An arginine on one of the target's strands sat at the heart of this site, met by an aspartate, a leucine and two aromatic side chains of the binder. The target was a cupin type-2 domain-containing protein from Hydrogenibacillus schlegelii, and the binder was a nanobody. All structures and binding effects described here were predicted by computation, not measured in a laboratory.

Target sequence: MPQKMLLSEAFSIPADRPFRRIWRRDDPRTDVLIGLKPAQRIPEHSHPGSEVMLLMLQGKLQVTLSGEIIELSVGELLRASGDDQLALDNVGEIDAYVLVILQEHH

Starting nanobody: QVKLEESGGGLVQAGGSLRLSCAASGSISEINNMGWFRQAPGKEREFVADILIEIGFEYYADSVKGRFTIYRDNYKNTVYLQMNSLKPEDTAVYYCNAELYGGPSEYWGQGTQVTVSS

Backbone model:
């Protein structure tokens, strides 16, 4: 069955933490919806054994990949190794939404 | 239908440690995340930490980062909060929370008291 979601109606970002919701999980793939208000961040972490893809849906993020800072804006994709340390920062003035796709190597 | 049962609270000296447990039962395959909130007398309930059950993705409030660790068991029906370097400011009732994949539904435990003496 097809599934459709309007992100702005499905959930709101809490004031005290990022929004994080698994949208789809079919081994070896996991799709995670992430929302960050201005000044919110997800600190450095890794997803060993996976490839990570970020699809920017709204706003912009500073993405830190093992110390390198990359700006990601709407319409851009970022593909990286899950072995790298990844952090996300909303340094903009509006809510940021990003789709994170994790693909395990097996 | 999810039921959450907390345990592990108690009285501890500042600088000490406690481990809280929350066991989930019922429709556990529908759980997106489990976590902990706390409420001190006269204050609003505040977020402490949570974990995305299926992938183990943790998140911590700034006030506990580096001192508390959340993790799940191998069967993914129990989460733990290891609380180290406890401070009197950590004194609160700690509540387990679970949110489901498909909606606004969330479930709360009864709470467990943590008291940190100076």
């Amino acid at each position: 069955m097809p599934q459709k979601m309007l992100l702005s109606e499905a959930f709101s970002i809490p004031a005290d933490r990022p929004f994080r919701r698994i949208w789809r999980r079919d081994d070896p793939r996991t799709d995670v919806l992430i929302g960050l208000k201005p000044a919110q961040r997800i600190p450095e972490h890794s997803h060993p054994g996976s490839e990570v893809m970020l699809l920017m849906l709204q706003g912009k993020l500073q993405v830190t990949l093992s110390g390198e800072i990359i700006e990601l804006s709407v319409g851009e994709l970022l593909r990286a190794s899950g072995d790298d340390q990844l952090a996300l920062d909303n340094v903009g003035e509006i809510d940021a939404y990003v789709l994170v796709i994790l693909q395990e190597h097996h | 239908q999810v039921k959450l049962e907390e345990s592990g609270g108690g009285l501890v000296q500042a600088g000490g440690s406690l481990r809280l447990s929350c066991a989930a039962s019922g429709s556990i395959s529908e759980i997106n995340n489990m976590g902990w909130f706390r409420q001190a007398p006269g204050k609003e309930r505040e977020f402490v930490a949570d974990i995305l059950i299926e992938i183990g993705f943790e998140y911590y409030a700034d006030s506990v980062k580096g001192r508390f660790t959340i993790y799940r068991d191998n069967y993914k029906n129990t989460v733990y909060l290891q609380m180290n370097s406890l401070k009197p400011e950590d004194t609160a009732v700690y509540y387990c929370n679970a949110e489901l994949y498909g909606g606004p539904s969330e479930y709360w435990g009864q709470g467990t008291q943590v008291t940190v003496s100076s």

Numbering runs sequentially along each chain, without an antibody scheme. The central arginine was target Arg20, which formed a salt bridge with binder Asp50 and lay against Leu52, Phe57 and Tyr59, all in CDR2. Target Arg21 and Ile22 met the binder's CDR1 and CDR3, while target Arg17 rested against framework Phe37 and Phe47. Every substitution below was made in the binder and compared with the running best, initially the starting nanobody.

## Variant 1: positions 55 and 103

With Ile55 to Met and Gly103 to Ser, computed binding went down. In CDR2, Ile55 had rested against target Ile22 and Thr30, whereas Gly103 in CDR3 only grazed target Arg21. The variant could not be placed reliably, so its contacts were unknown. A flexible methionine may have fitted less snugly than branched isoleucine.

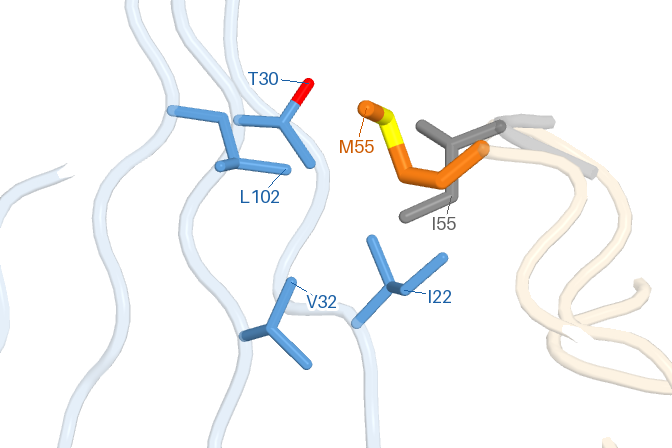
Ile55 to Met near target Ile22 and Thr30, with the old side chain gray, the new one orange and target residues blue. These views use one predicted model apiece and draw its polar contacts as dashes; only those that persist from model to model count as bonds in the text.

## Variant 2: positions 57, 59 and 101

Phe57 to Ile, Tyr59 to Arg and Tyr101 to Leu were predicted to diminish binding greatly. Phe57 had contacted target Arg20, Ile42 and His45; Tyr59, target Arg17, Pro18, Arg20 and Pro43; and Tyr101, target Arg21 and Ile22. No dependable pose emerged. Removing these rings while bringing positive charge toward arginines was plausibly costly.

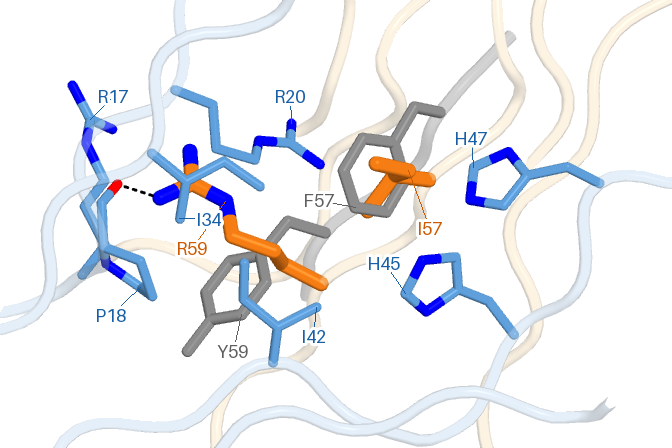
Tyr59 to Arg and Phe57 to Ile near target Arg17, Arg20 and His45.

## Variant 3: positions 99, 100 and 101

Computed binding fell sharply after Glu99 to Met, Leu100 to Arg and Tyr101 to Ser in CDR3. Methionine could not replace Glu99's salt bridge with target Arg21, and serine offered little to cover target Ile22. Leu100 had only brushed Arg21. With the pose uncertain, these explanations remained inferences.

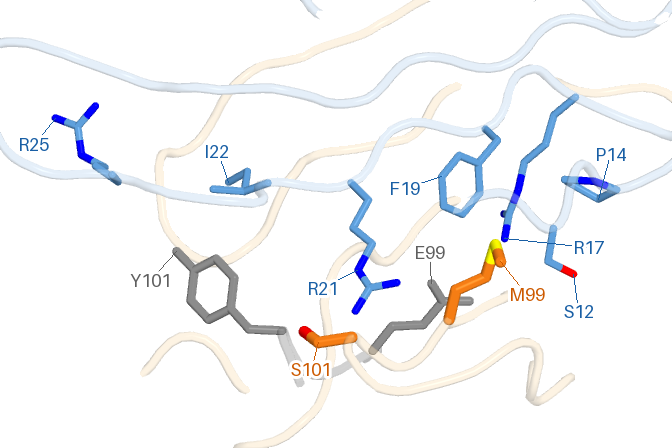
Glu99 to Met and Tyr101 to Ser near target Arg21 and Ile22.

## Variant 4: positions 58 and 102

Glu58 to Pro in CDR2 and Gly102 to Arg in CDR3 were predicted to boost binding, giving a new running best. Position 58 only skimmed target Arg20 before and after, and position 102 made no persistent contact. Binder Asn32, however, gained a hydrogen bond to the Arg20 backbone. Stiffer loops might have helped, but neither side chain's contacts explained the gain.

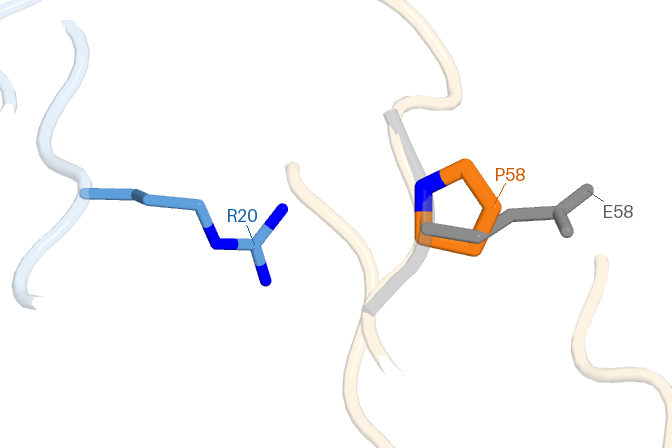
Glu58 to Pro beside target Arg20.

## Variant 5: positions 52, 57 and 103

The combination of Leu52 to Glu, Phe57 to His and Gly103 to Phe sent computed binding far down, and the binder's placement became uncertain. Leu52 had lain against target Arg20 and Ile22, and Phe57 against target Ile42 and its surroundings. More polar replacements probably suited this patch poorly, although the new bulk near target Arg21 at position 103 could also have mattered.

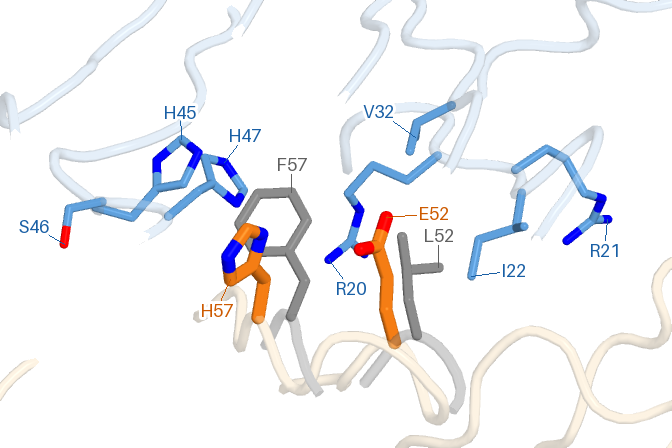
Phe57 to His and Leu52 to Glu near target Arg20, Ile22 and His45.

## Variant 6: positions 50, 59 and 103

Asp50 to Phe, Tyr59 to Trp and Gly103 to Tyr were predicted to diminish binding severely. Phenylalanine removed the charge that had paired with target Arg20, and tryptophan enlarged the ring beside target Pro18 and Pro43. Lost charge pairing and crowding were both possible causes, but no trustworthy pose was available to distinguish them.

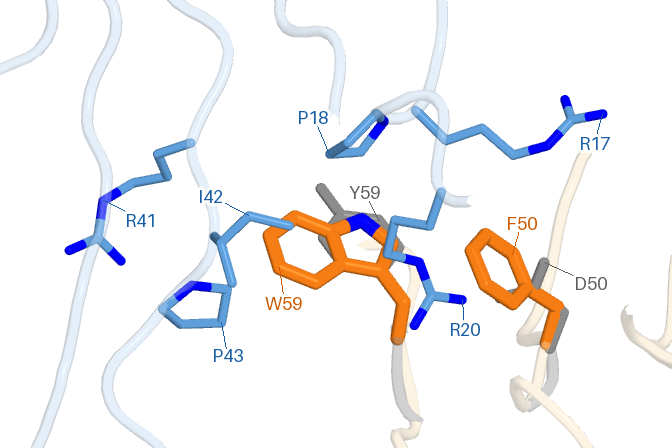
Tyr59 to Trp and Asp50 to Phe near target Pro18, Arg20 and Pro43, with the variant laid onto the earlier design's pose.

## Variant 7: positions 32, 52 and 59

After Asn32 to Lys, Leu52 to Gln and Tyr59 to Val, computed binding dropped steeply. Asn32 in CDR1 had hydrogen-bonded to the backbone of target Arg20 and Ile22. Lysine likely fitted poorly there, with target Arg21 adjacent, while the other substitutions reduced nonpolar surface. The new arrangement could not be resolved.

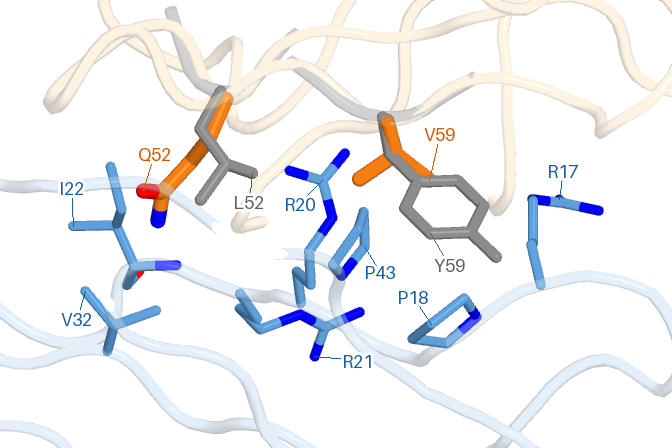
Tyr59 to Val and Leu52 to Gln near target Pro18, Arg20 and Ile22, with the variant overlaid on the earlier design's pose.

## Variant 8: positions 55, 59 and 101

Ile55 to Val, Tyr59 to Asp and Tyr101 to Asp brought a large fall in computed binding and left no reliable pose. Acids might seem natural partners for an arginine-rich site, but these tyrosines had covered target Pro18, Pro43 and Ile22, surfaces that short, charged aspartates would probably serve badly. Valine also shortened the side chain facing target Thr30.

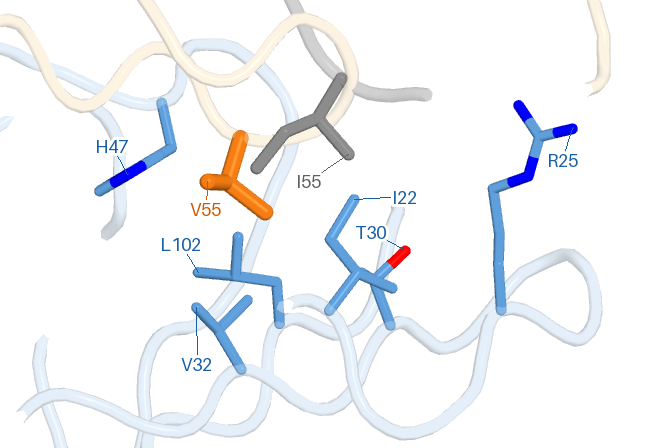
Ile55 to Val near target Ile22 and Thr30.

## Variant 9: positions 32, 51 and 54

Together, Asn32 to Tyr, Ile51 to Leu and Glu54 to Tyr were predicted to diminish binding. Tyr32 lay against target Arg21 and Ile22 without asparagine's hydrogen bonds to the backbone, a plausible cost. Tyr54 still touched target Ile22 and Arg25 but formed no salt bridge, and position 51 stayed peripheral. Binder Glu99 also lost a salt bridge that the running best made with target Arg17.

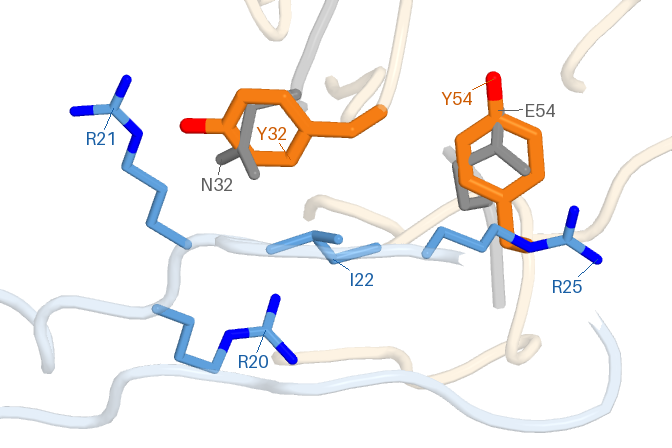
Asn32 to Tyr and Glu54 to Tyr near target Arg21, Ile22 and Arg25.

## Variant 10: positions 32, 51 and 54

Computed binding went down with Asn32 to Glu, Ile51 to Trp and Glu54 to Trp. Glu32 kept the hydrogen bond to the target's backbone at Ile22 but not at Arg20. Trp54 touched target Arg25 without charge pairing, and Trp51 made no lasting contact. Binder Leu52 also lost target Arg20, and binder Glu99 lost target Arg17, suggesting a wider disturbance.

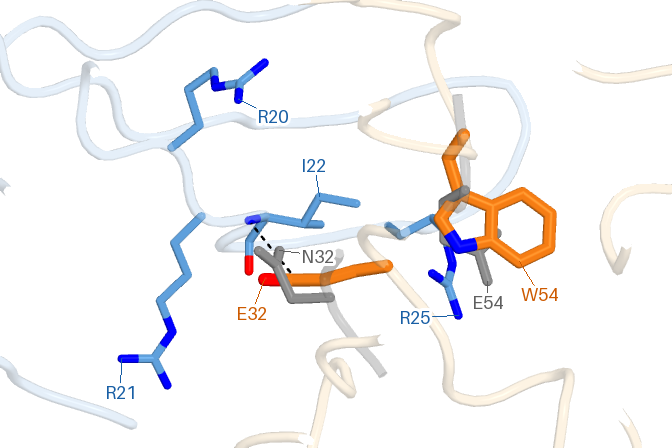
Asn32 to Glu and Glu54 to Trp near target Arg20, Ile22 and Arg25.

## Variant 11: positions 54, 57 and 101

With Glu54 to Ala, Phe57 to Trp and Tyr101 to Met, computed binding went up, and this variant became the running best. Trp57 kept phenylalanine's contacts, including its backbone hydrogen bond to target Arg20, and reached farther to target Ile34 and His47. That broader coverage was the likeliest benefit, though it was not tested alone.

Ala54 gave up the salt bridge with target Arg25, and Met101 stayed against target Ile22 without the former backbone hydrogen bond to Arg21. Neither bond was therefore essential in this combination.

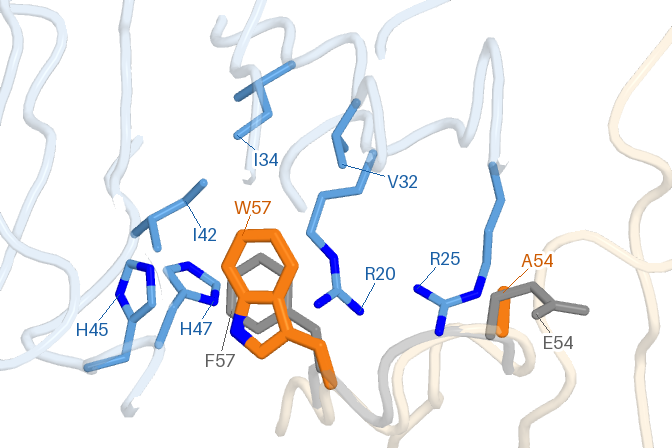
Phe57 to Trp and Glu54 to Ala near target Arg25, Ile34 and His47.

## Variant 12: positions 32, 57 and 59

Asn32 to Asp, Trp57 to Tyr and Tyr59 to Met were predicted to diminish binding markedly, with no convincing pose. Aspartate lacks the amide that lets asparagine donate hydrogen bonds, which may have mattered against the target's backbone. The other substitutions shrank the ring facing target Ile34 and His47 and removed the one beside target Pro18.

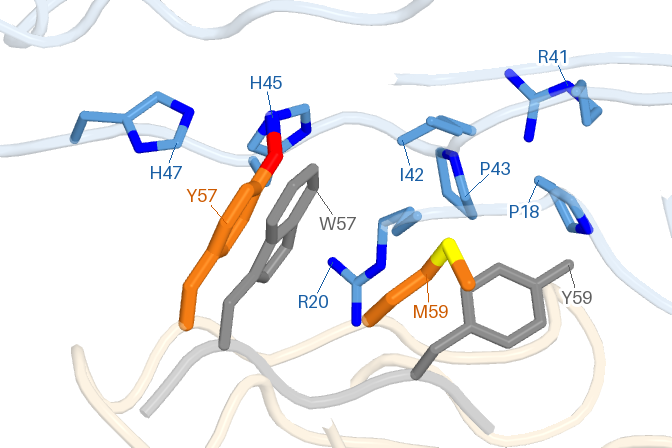
Trp57 to Tyr and Tyr59 to Met near target Pro18, Arg20 and His47.

## Variant 13: positions 59, 99 and 103

Tyr59 to Arg, Glu99 to Asp and Gly103 to Pro lowered computed binding. Arg59 hydrogen-bonded to the backbone of target Pro18 but lost Pro43 and brought positive charge near Arg17 and Arg20. The shorter Asp99 paired with target Arg21 but no longer Arg17, and Pro103 made no stable contact. Repulsion, with the loss of binder Asn32's bond to Arg20, may have outweighed contacts gained elsewhere.

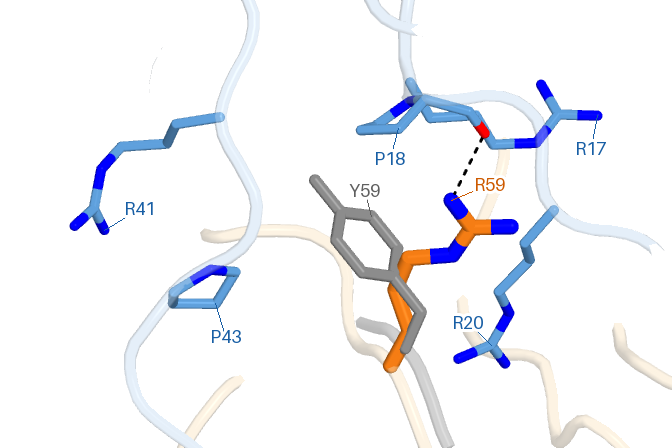
Tyr59 to Arg near target Arg17, Pro18 and Arg20.

## Variant 14: positions 59, 100 and 102

A steep decline in computed binding followed Tyr59 to His, Leu100 to Ile and Arg102 to Lys. His59 retained target Pro18 and Pro43 but lost Arg17. Lys102 lacked the hydrogen bond that Arg102 by then made with target Gln3, and position 100 remained marginal. Binder Ile55 gained contact with target Ile22, and these modest shifts only partly explained so large a drop.

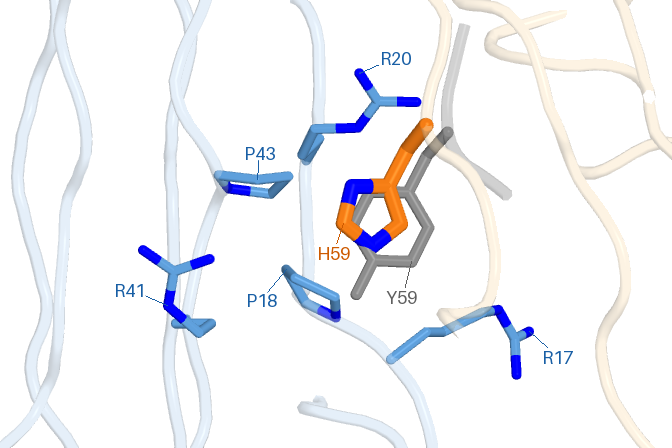
Tyr59 to His near target Arg17, Pro18 and Pro43.

## Variant 15: positions 52 and 101

Leu52 to Ala and Met101 to Ser were predicted to diminish binding heavily. Leucine had rested against target Arg20 and methionine against target Ile22. Although the variant's pose was undetermined, shortening both side chains probably left this stretch of strand poorly covered.

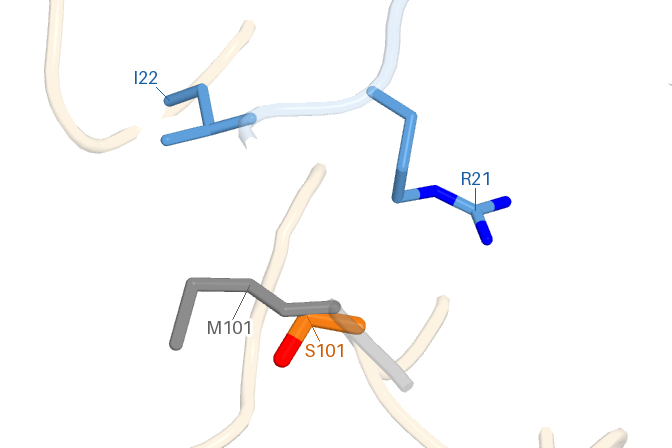
Met101 to Ser near target Arg21 and Ile22.

## Variant 16: positions 34, 53 and 100

Met34 to Ile in CDR1, Ile53 to Leu in CDR2 and Leu100 to Met in CDR3 were predicted to boost binding and were carried into the running best. Positions 34 and 53 had no sustained target contact before or after, and position 100 still just brushed target Arg21. The benefit was presumably indirect: binder Leu52 regained target Ile22, and binder Arg102 hydrogen-bonded to the backbone of target Trp23.

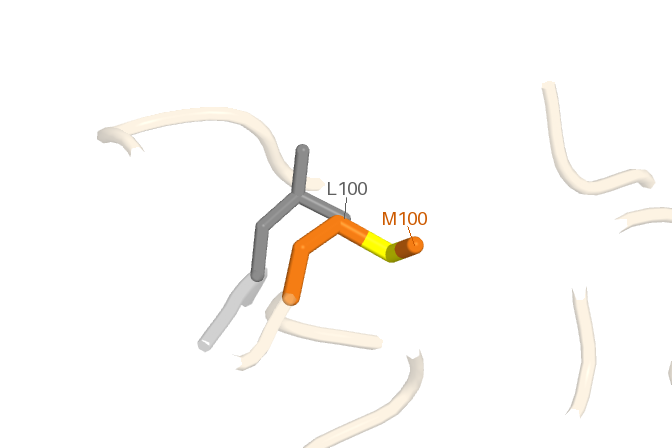
Leu100 to Met, with no target residue close enough to be drawn.

## Variant 17: positions 32, 59 and 102

Computed binding went down after Asn32 to Ser, Tyr59 to Glu and Arg102 to Ile. Glu59 formed a salt bridge with target Arg20 but gave up Arg17, Pro18 and Pro43. Ser32 hydrogen-bonded to target Ile22 but not Arg20, and Ile102 touched target Trp23 without a hydrogen bond. The new charge pair and added CDR3 backbone bonds to target Arg21 apparently failed to compensate.

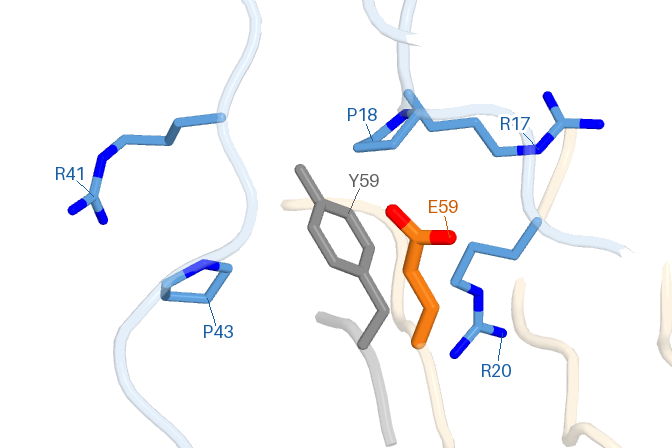
Tyr59 to Glu near target Pro18, Arg20 and Pro43.

## Variant 18: positions 52 and 102

Leu52 to Asp with Arg102 to Leu was predicted to diminish binding greatly. Asp52 lost leucine's contacts with target Arg20 and Ile22, and binder Trp57 no longer lay against Arg20. Leu102 in the binder touched target Trp23 but lacked arginine's hydrogen bond. Despite new contacts with target Ile22 and Arg25 elsewhere, the cluster around Arg20 seemed to have loosened.

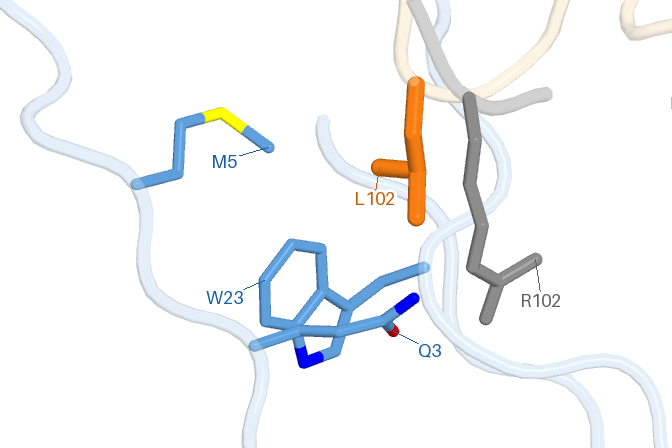
Arg102 to Leu near target Gln3, Met5 and Trp23.

## The overall best and what the site favored

Variant 16 was the overall best, combining its own substitutions with those of variants 4 and 11. Its predicted binding was far better than that of the starting nanobody, and its interface was modelled with confidence.

Final nanobody: QVKLEESGGGLVQAGGSLRLSCAASGSISEINNIGWFRQAPGKEREFVADILLAIGWPYYADSVKGRFTIYRDNYKNTVYLQMNSLKPEDTAVYYCNAEMMRGPSEYWGQGTQVTVSS

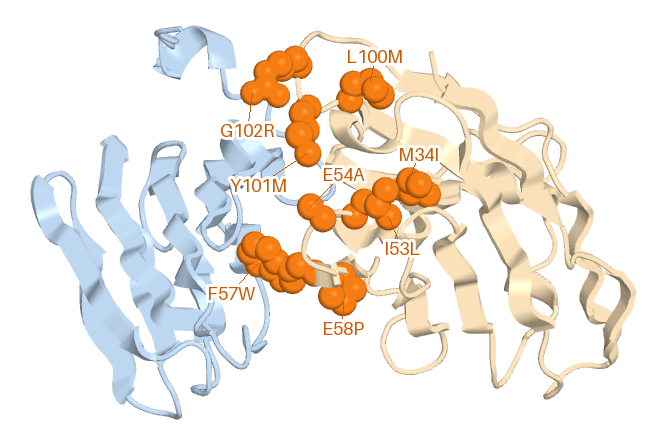
The final complex, with the target pale blue, the binder pale orange and side chains that differ from the start as orange spheres.

Because substitutions always came in groups, each positional preference was an inference. Around target Arg20, the predictions favored an acid at binder position 50, nonpolar leucine at 52 and tryptophan at 57, reaching target Ile34 and His47. They favored tyrosine at 59, covering target Arg17, Pro18 and Pro43; every variant that replaced it fared worse.

Along the rest of the strand, they favored Asn32 for bonding to the target's backbone, Glu99 for pairing with target Arg21, a sizeable hydrophobic residue such as Met101 against target Ile22, and Arg102 reaching the target's Trp23 backbone. Ile55 suited target Thr30, while alanine sufficed at 54.

The predictions argued against small or polar residues at 52 and 101, smaller side chains at 57, and either charge at 59. Even on this arginine-rich surface, they favored keeping the acids at 50 and 99 while preserving the nonpolar and aromatic contacts around them.